A tyrosine on one of the target's helices marks this site, with lysines on one hand and hydrophobic side chains on the other. The target is an Hpt domain-containing protein from Clostridium scindens, and the binder is a 120-residue nanobody. All structures and binding outcomes here are computed predictions, not measurements.

Target sequence: MSVQEFYESIGVNYTDVLRRLGSEKFIEKYLKKMLDDGNYDILRQAVEKGDFPEAFRASHTLKGICLNLGLSTLSESSSMLTEELRDDPDGKKVRELFAKVEDDYKNITEGIRNILL

Starting nanobody: EVQLVESGGGLVQPGGSLRLSCAASGFTSSLNYMAWFRQAPGKEREFVAESLFGFSPDYGASVVGRFTMSRDDSKNTVYLQMNSLRAEDTAVYYCAANGRGRRLGNFDYWGQGTLVTVSS

Here is the predicted structure of the unmutated complex.
């Protein structure tokens, strides 16, 4: 799967991503780093423990990574979770929003692995 | 007006440590990609370290294991902790921002530099 095909599969215009990030080599480098990124695991564990301040920091970082890389599906779901975590979070709502983040994260990382093949 | 201001340079003995700071101001958007470069006398500007928001930094081969880059996004500041300094680390150190990769022409903003001298 090409980098362009990956972005098209999530409804993103690759030309716009390439213009912003400068080169496909730079994009591939940071997509690979998503596979080793620890922020998702920190977020998952924080949500499980009910450590919402930690969950907020991890969710906010994940959102920023996704915005920078043009990963619009995961950036949207992580943004919604970030906003719930920002002020007086509801644990039930947090778990519901995290489930969407988890689904998007698995889809994104599967797509990145298919590029590397 | 966008400005990058490096500080923390100075004279240090071989084996010593120094911490450089790069304070950013006047940005209307997030500082996504930041890097440190250095230029020794008579040499071309050389890549030292890079950081894209949210990811662990990467380093040039000559400094990996000795230098650590970090960010404080609440202060719009990046740091370069330099340990186990050697004479060949003597250079003017530059902070660069809004880049699209390690190439010098890929950065929109540069600081004026801070001098690091490693000498006994």
């Amino acid at each position: 799967m090409s980098v362009q095909e990956f972005y098209e599969s999530i409804g993103v215009n690759y030309t716009d991503v390439l213009r912003r990030l400068g080169s496909e080599k730079f994009i591939e480098k940071y997509l690979k780093k998503m596979l080793d990124d620890g922020n998702y695991d920190i977020l998952r564990q924080a949500v499980e423990k009910g450590d919402f301040p930690e969950a907020f920091r991890a969710s906010h970082t994940l959102k920023g990574i996704c915005l920078n890389l043009g990963l619009s599906t995961l950036s949207e779901s992580s943004s919604m979770l970030t906003e719930e975590l920002r002020d007086d979070p509801d644990g039930k709502k947090v778990r519901e929003l995290f489930a969407k983040v988890e689904d998007d994260y698995k889809n994104i990382t599967e797509g990145i692995r298919n590029i590397l093949l | 007006e966008v400005q990058l201001v490096e500080s923390g340079g100075g004279l240090v003995q071989p084996g010593g440590s120094l911490r450089l700071s790069c304070a950013a101001s006047g940005f209307t958007s997030s500082l996504n990609y930041m890097a440190w470069f250095r230029q020794a006398p008579g040499k071309e500007r050389e890549f030292v370290a890079e950081s894209l928001f949210g990811f662990s930094p990467d380093y040039g081969a000559s400094v990996v294991g000795r230098f650590t880059m970090s960010r404080d996004d609440s202060k719009n500041t990046v740091y370069l902790q330099m340990n186990s300094l050697r004479a060949e680390d003597t250079a003017v150190y530059y902070c660069a921002a809004n880049g699209r990769g390690r190439r010098l022409g890929n950065f929109d903003y540069w600081g004026q530099g801070t001098l690091v001298t490693v000498s006994s």

Numbering runs sequentially along each chain, without an antibody scheme. In the starting design, our first lead, CDR2 sets F55 against target Y30, K33, M34, I65 and L69, with E50 and D58 facing the target's lysines. CDR1 meets target F26 and N68, while R100 in CDR3 rests on target L21 and G22.

## Design 1: E50H

Binder E50 forms a salt bridge with target K29. In the modelled complex, the E50H variant binds far less favorably than the current lead. Histidine only grazes target K29 and Y30. Losing the charge pair is the likely cost, and new contacts from binder L104 don't make up for it.

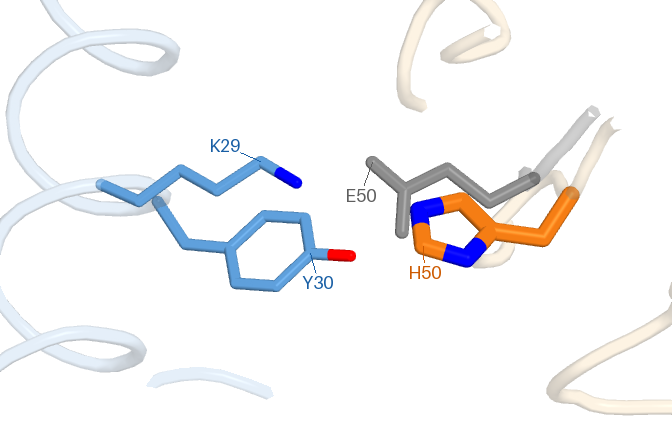
E50H, with the old side chain in gray, the new one in orange, and target K29 and Y30 in blue. In every panel, a dashed line is a polar contact in that particular model; only those that persist from model to model count as bonds in the text.

## Design 2: Y33K and D58S

Binder Y33 lies against target F26, and D58 pairs with target K29 and K33. Predicted binding is diminished by these mutations. The new lysine still reaches target F26, and S58 hydrogen-bonds to target K29. Removing an acid and adding a base near target lysines probably hurts, though the effects can't be separated.

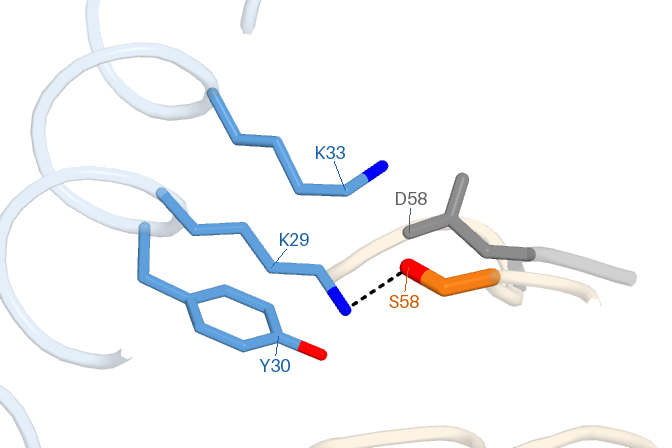
D58S beside target K29, Y30 and K33.

## Design 3: F55Y and G101S

Binder F55 occupies the largely hydrophobic patch around target M34, I65 and L69, while G101 skims target F26. The prediction is a major setback. The complex can't be placed with confidence, so there are no contacts to interpret. A buried tyrosine hydroxyl could be responsible, as could a loop that tolerates serine poorly.

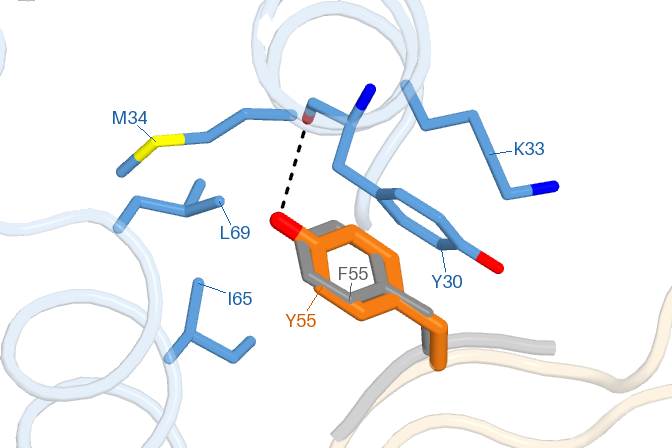
F55Y with target Y30, K33, M34, I65 and L69.

## Design 4: F53W and G101K

Binder F53 covers target T61 and G64, and G101 has only its faint contact with target F26. Put simply, the pair is predicted to make the nanobody stick more tightly, and this becomes the current lead.

W53 extends to target H60, plausibly because a broad ring fits where target G64 leaves the helix surface open. K101 merely brushes target R20, but CDR3 rearranges. Binder R100 leaves target L21 and G22, R102 moves away from the like charge of target K29, and L104 settles on target L21 and F26 with a backbone hydrogen bond to target R20. Either mutation could supply the gain.

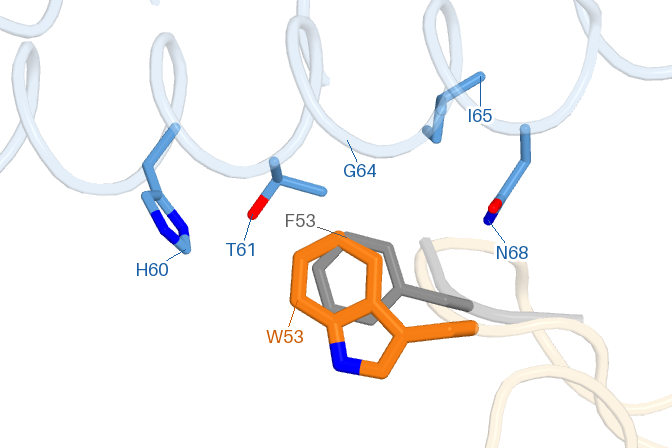
F53W with target H60, T61, G64, I65 and N68.

## Design 5: G54K and D58Q

Binder G54 sits loosely by target D37, N39, T61 and I65, and D58 bridges target K29 and K33. The expected effect on affinity is detrimental. Q58 hydrogen-bonds to target Y30 and touches target K33, but offers no charge. K54 presses on target T61 and I65, while W53 shifts to target L21 and N68. Both the lost salt bridges and the displaced tryptophan may matter.

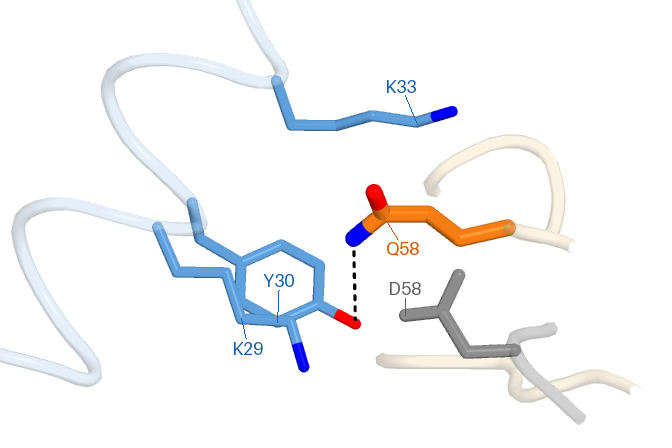
D58Q beside target K29, Y30 and K33.

## Design 6: W53Y and K101G

Binder W53 spans target H60, T61 and G64, while K101 hardly reaches target R20. This variant of the current lead is a weaker predicted binder. Y53 misses target H60, and binder L104 loses its hold on target R20, L21 and F26. That suggests position 101 influences the loop's shape, although the smaller ring may also contribute.

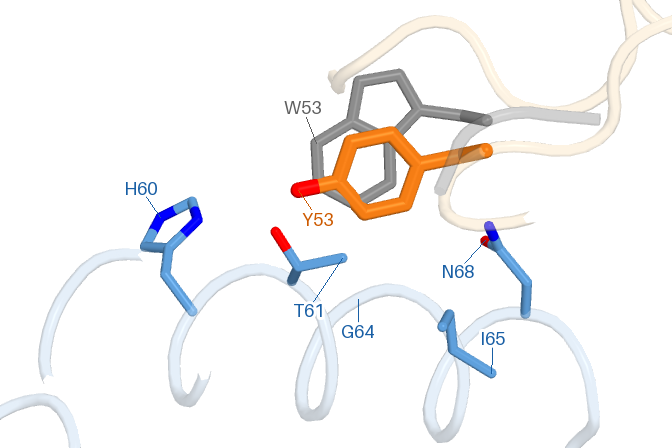
W53Y with target H60, T61, G64, I65 and N68.

## Design 7: G105W

Binder G105 makes only glancing contact with target L21 and F26. In the computed complex, G105W binds less favorably than the current lead. Yet the tryptophan lies against target L21, G22 and F26 and hydrogen-bonds to the G22 backbone. These added contacts don't explain the loss.

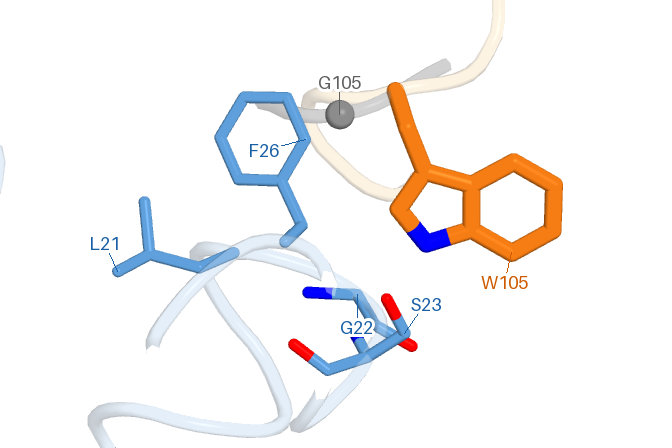
G105W beside target L21, G22, S23 and F26.

## Design 8: S56R and L104A

Binder S56 grazes target K33. L104 bonds to the target R20 backbone and nestles against target L21, F26 and N68. Modelled binding drops with this pair. R56 stays peripheral, and A104 makes no lasting contact, so alanine is probably too small to hold the loop on this patch.

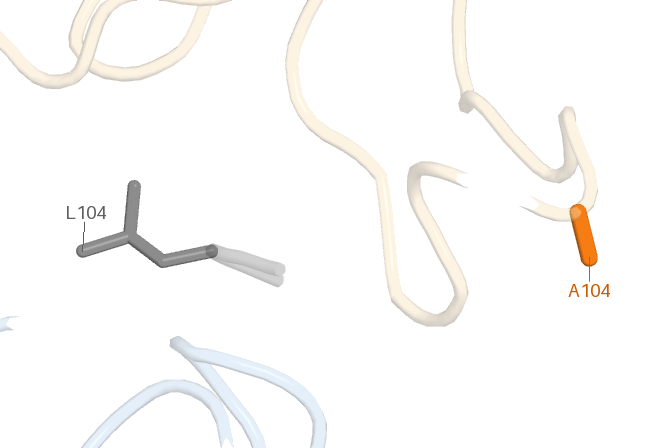
L104A, with the old binder overlaid on the new pose and no target residue near enough to draw.

## Design 9: W53F and L104P

Binder W53 covers target H60, T61 and G64, and L104 holds target R20, L21, F26 and N68. In summary, the prediction is a setback. F53 gives up target H60. P104 touches target G22 and F26 but loses the backbone bond, as might be expected of a rigid residue with no amide hydrogen. Either loss could count.

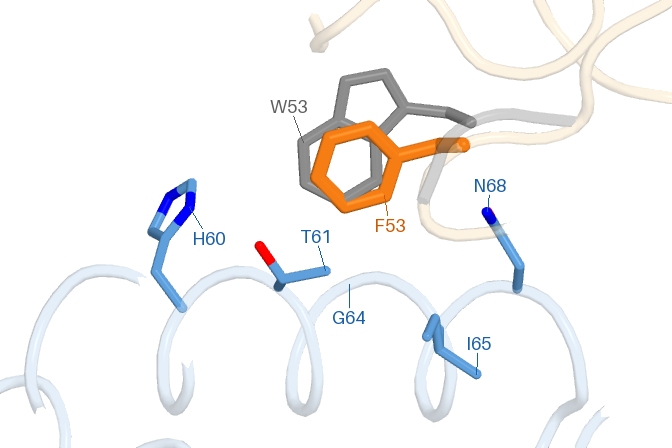
W53F with target H60, T61, G64, I65 and N68.

## Design 10: R103I and L104G

Binder R103 only skirts target R20, while L104 bonds to that residue's backbone and covers target L21, F26 and N68. Simply put, the modelled nanobody sticks more tightly, and both mutations join the current lead.

I103 takes over the leucine's contacts, including a backbone bond to target R20, and G104 keeps its own. The hydrophobic anchor has moved one position along the loop. The gain may come from the extended backbone pairing, or from removing a positive charge near target R19 and R20.

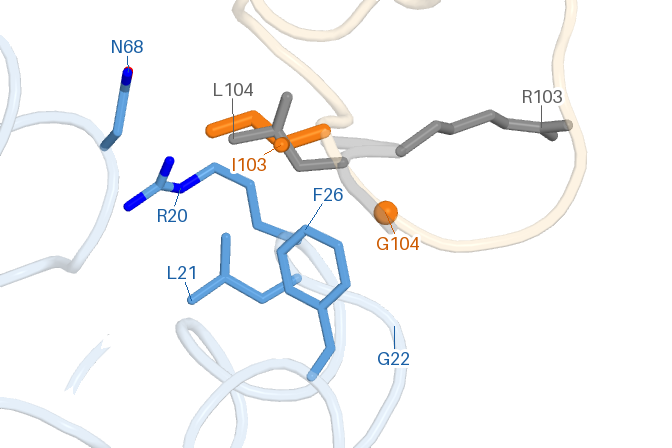
R103I and L104G with target R20, L21, G22, F26 and N68.

## Design 11: L52F

Binder L52 leans on target Y30. Essentially no effect on affinity is expected from L52F, so the lead keeps leucine. The ring additionally reaches target F26, N68 and L69, which suggests there is room here but little reward for filling it.

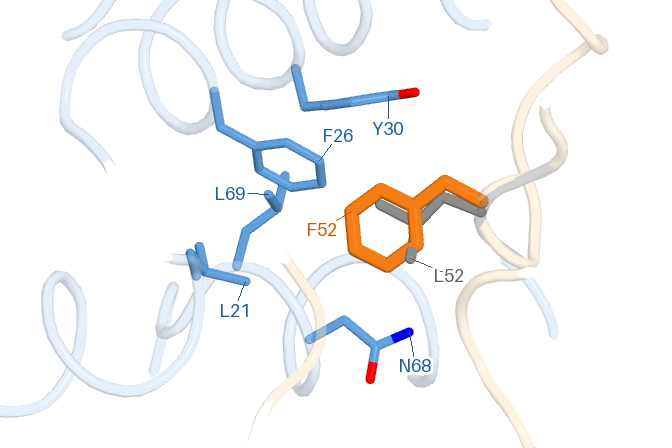
L52F among target L21, F26, Y30, N68 and L69.

## Design 12: W53N and R102Y

Binder W53 rests on target H60, T61 and G64, and R102 lightly touches target R19 and R20. This variant is predicted to be a weaker binder than the current lead. Y102 gains contact with target R19, but N53 only grazes target I65 and N68, and binder F55 loses target L69. The missing aromatic surface at 53 is the likelier cause.

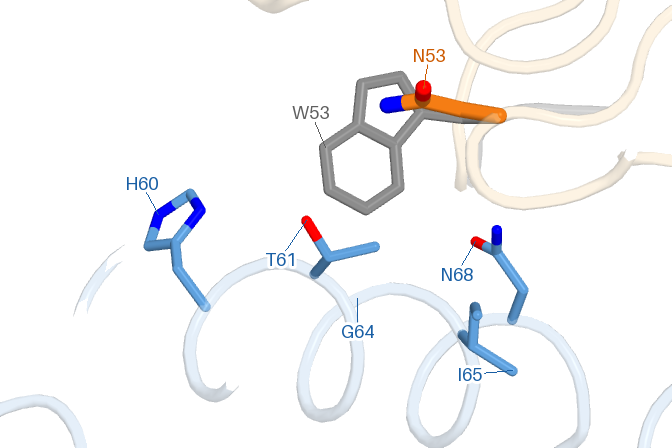
W53N with target H60, T61, G64, I65 and N68.

## Design 13: W53Y and I103K

Binder W53 reaches from target H60 to G64, and I103 sits on target L21, F26 and N68. In the modelled complex, the double mutant binds far less favorably. Y53 again misses target H60, K103 finds no stable contact, and G104 loses its bond to target R20, though binder R102 gains one. A charged side chain probably can't replace the hydrophobic anchor.

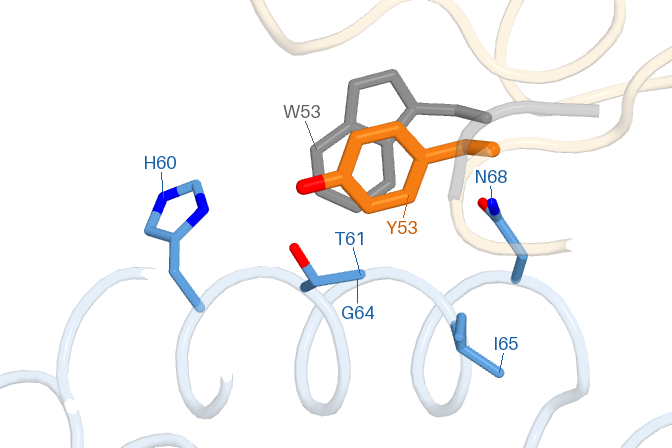
W53Y beside target H60, T61, G64, I65 and N68.

## Design 14: G104Y

Here the mutation falls on binder G104, which pairs with the target R20 backbone. Predicted binding is diminished. Y104 touches target F26, but the backbone bond disappears. With I103 already filling the patch, a bulky neighbor may pull the loop out of position.

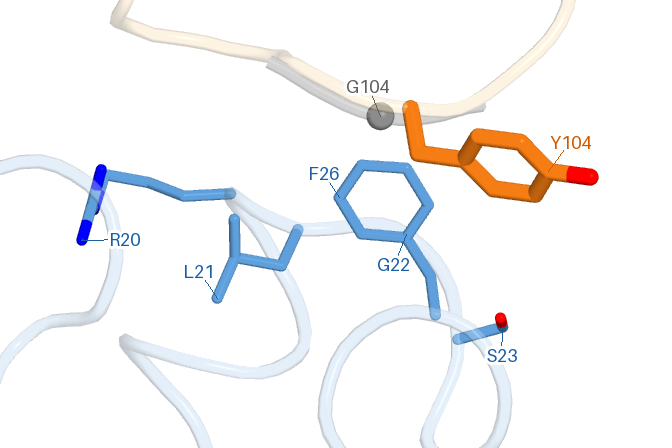
G104Y with target R20, L21, G22, S23 and F26.

## Design 15: N32A

Binder N32, in CDR1, hydrogen-bonds to target N68. The computed verdict on N32A is an improvement, and it is carried into the current lead. Alanine loses the bond and scarcely touches target N68, so the contacts don't account for the gain. Perhaps that bond never repays the cost of stripping water from the asparagine.

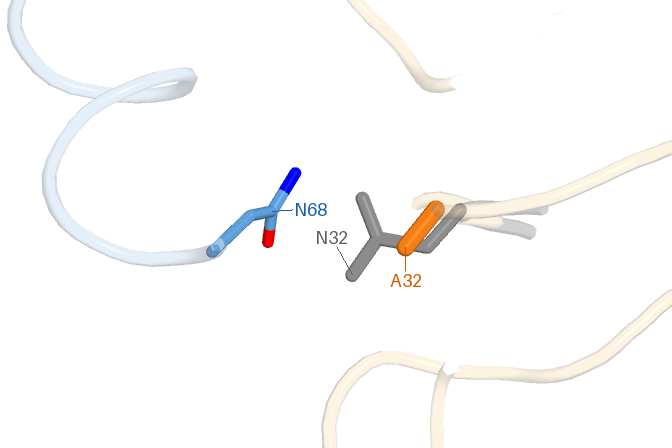
N32A next to target N68.

## Design 16: Y33Q and G104R

Binder Y33 lies on target F26, and G104 bonds to the target R20 backbone. Put simply, the nanobody is predicted to stick much less tightly. Q33 retains little contact with target F26, while R104 loses the backbone bond and hovers near target R19 and R20. Lost packing, lost pairing and charge repulsion could all contribute.

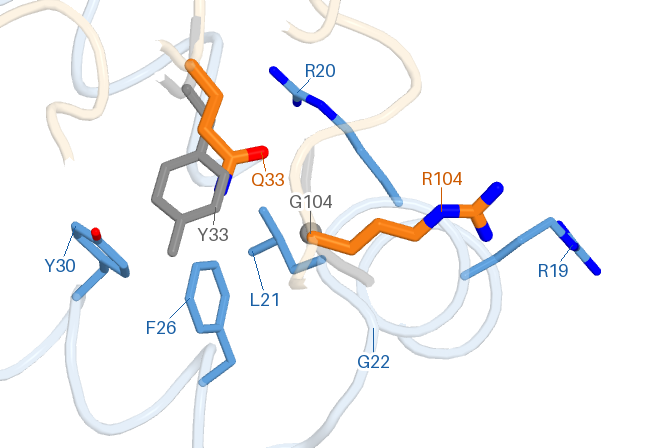
Y33Q and G104R with target R19, R20, L21, G22, F26 and Y30.

## Design 17: R100E

Binder R100 now hydrogen-bonds through its backbone to target R20. No appreciable effect on affinity is expected from R100E, and the lead is unchanged. Glutamate keeps the same backbone bond, which is probably why reversing the charge matters so little.

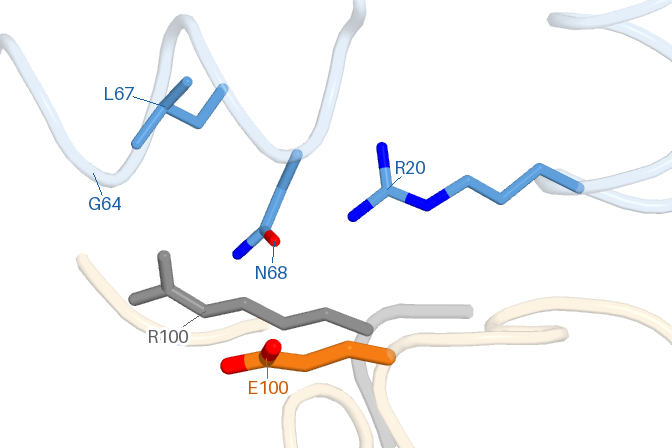
R100E with target R20, G64, L67 and N68.

## What the predictions favor

The best overall is design 15, which carries N32A, F53W, G101K, R103I and L104G and is predicted to bind far better than the start, with a confidently modelled interface.

Final nanobody: EVQLVESGGGLVQPGGSLRLSCAASGFTSSLAYMAWFRQAPGKEREFVAESLWGFSPDYGASVVGRFTMSRDDSKNTVYLQMNSLRAEDTAVYYCAANGRKRIGGNFDYWGQGTLVTVSS

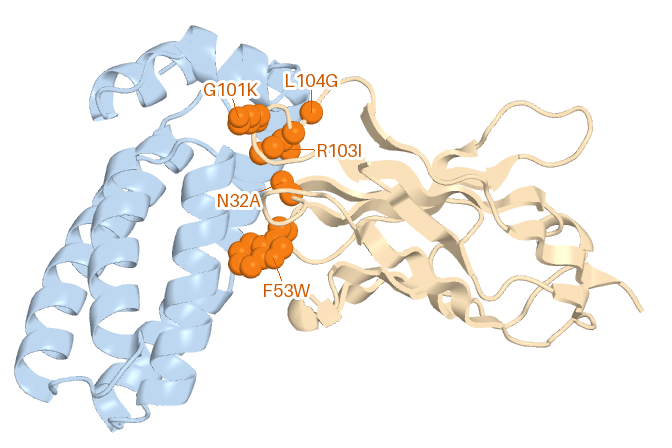
The final complex, with the target in pale blue, the binder in pale orange and side chains that differ from the start as orange spheres.

In CDR2, the predictions favor acids at 50 and 58 facing target K29 and K33, tryptophan at 53 across target H60, T61 and G64, and phenylalanine at 55 against target Y30, K33, I65 and L69. Leucine and phenylalanine serve about equally at binder 52. In CDR1, they favor tyrosine at 33 on target F26, and alanine over asparagine at 32.

In CDR3, they favor a hydrophobic anchor on target L21, F26 and N68, along with backbone pairing to target R20, best supplied here by I103 followed by G104. The preferences at binder 33, 53, 55, 58 and 103 rest on paired mutations, so hold them more loosely.

The changes to avoid, by these predictions, are neutralizing the acids, making the aromatic contacts or the anchor more polar, and adding bulk at the binder's glycines 104 and 105, even where it brings more contact.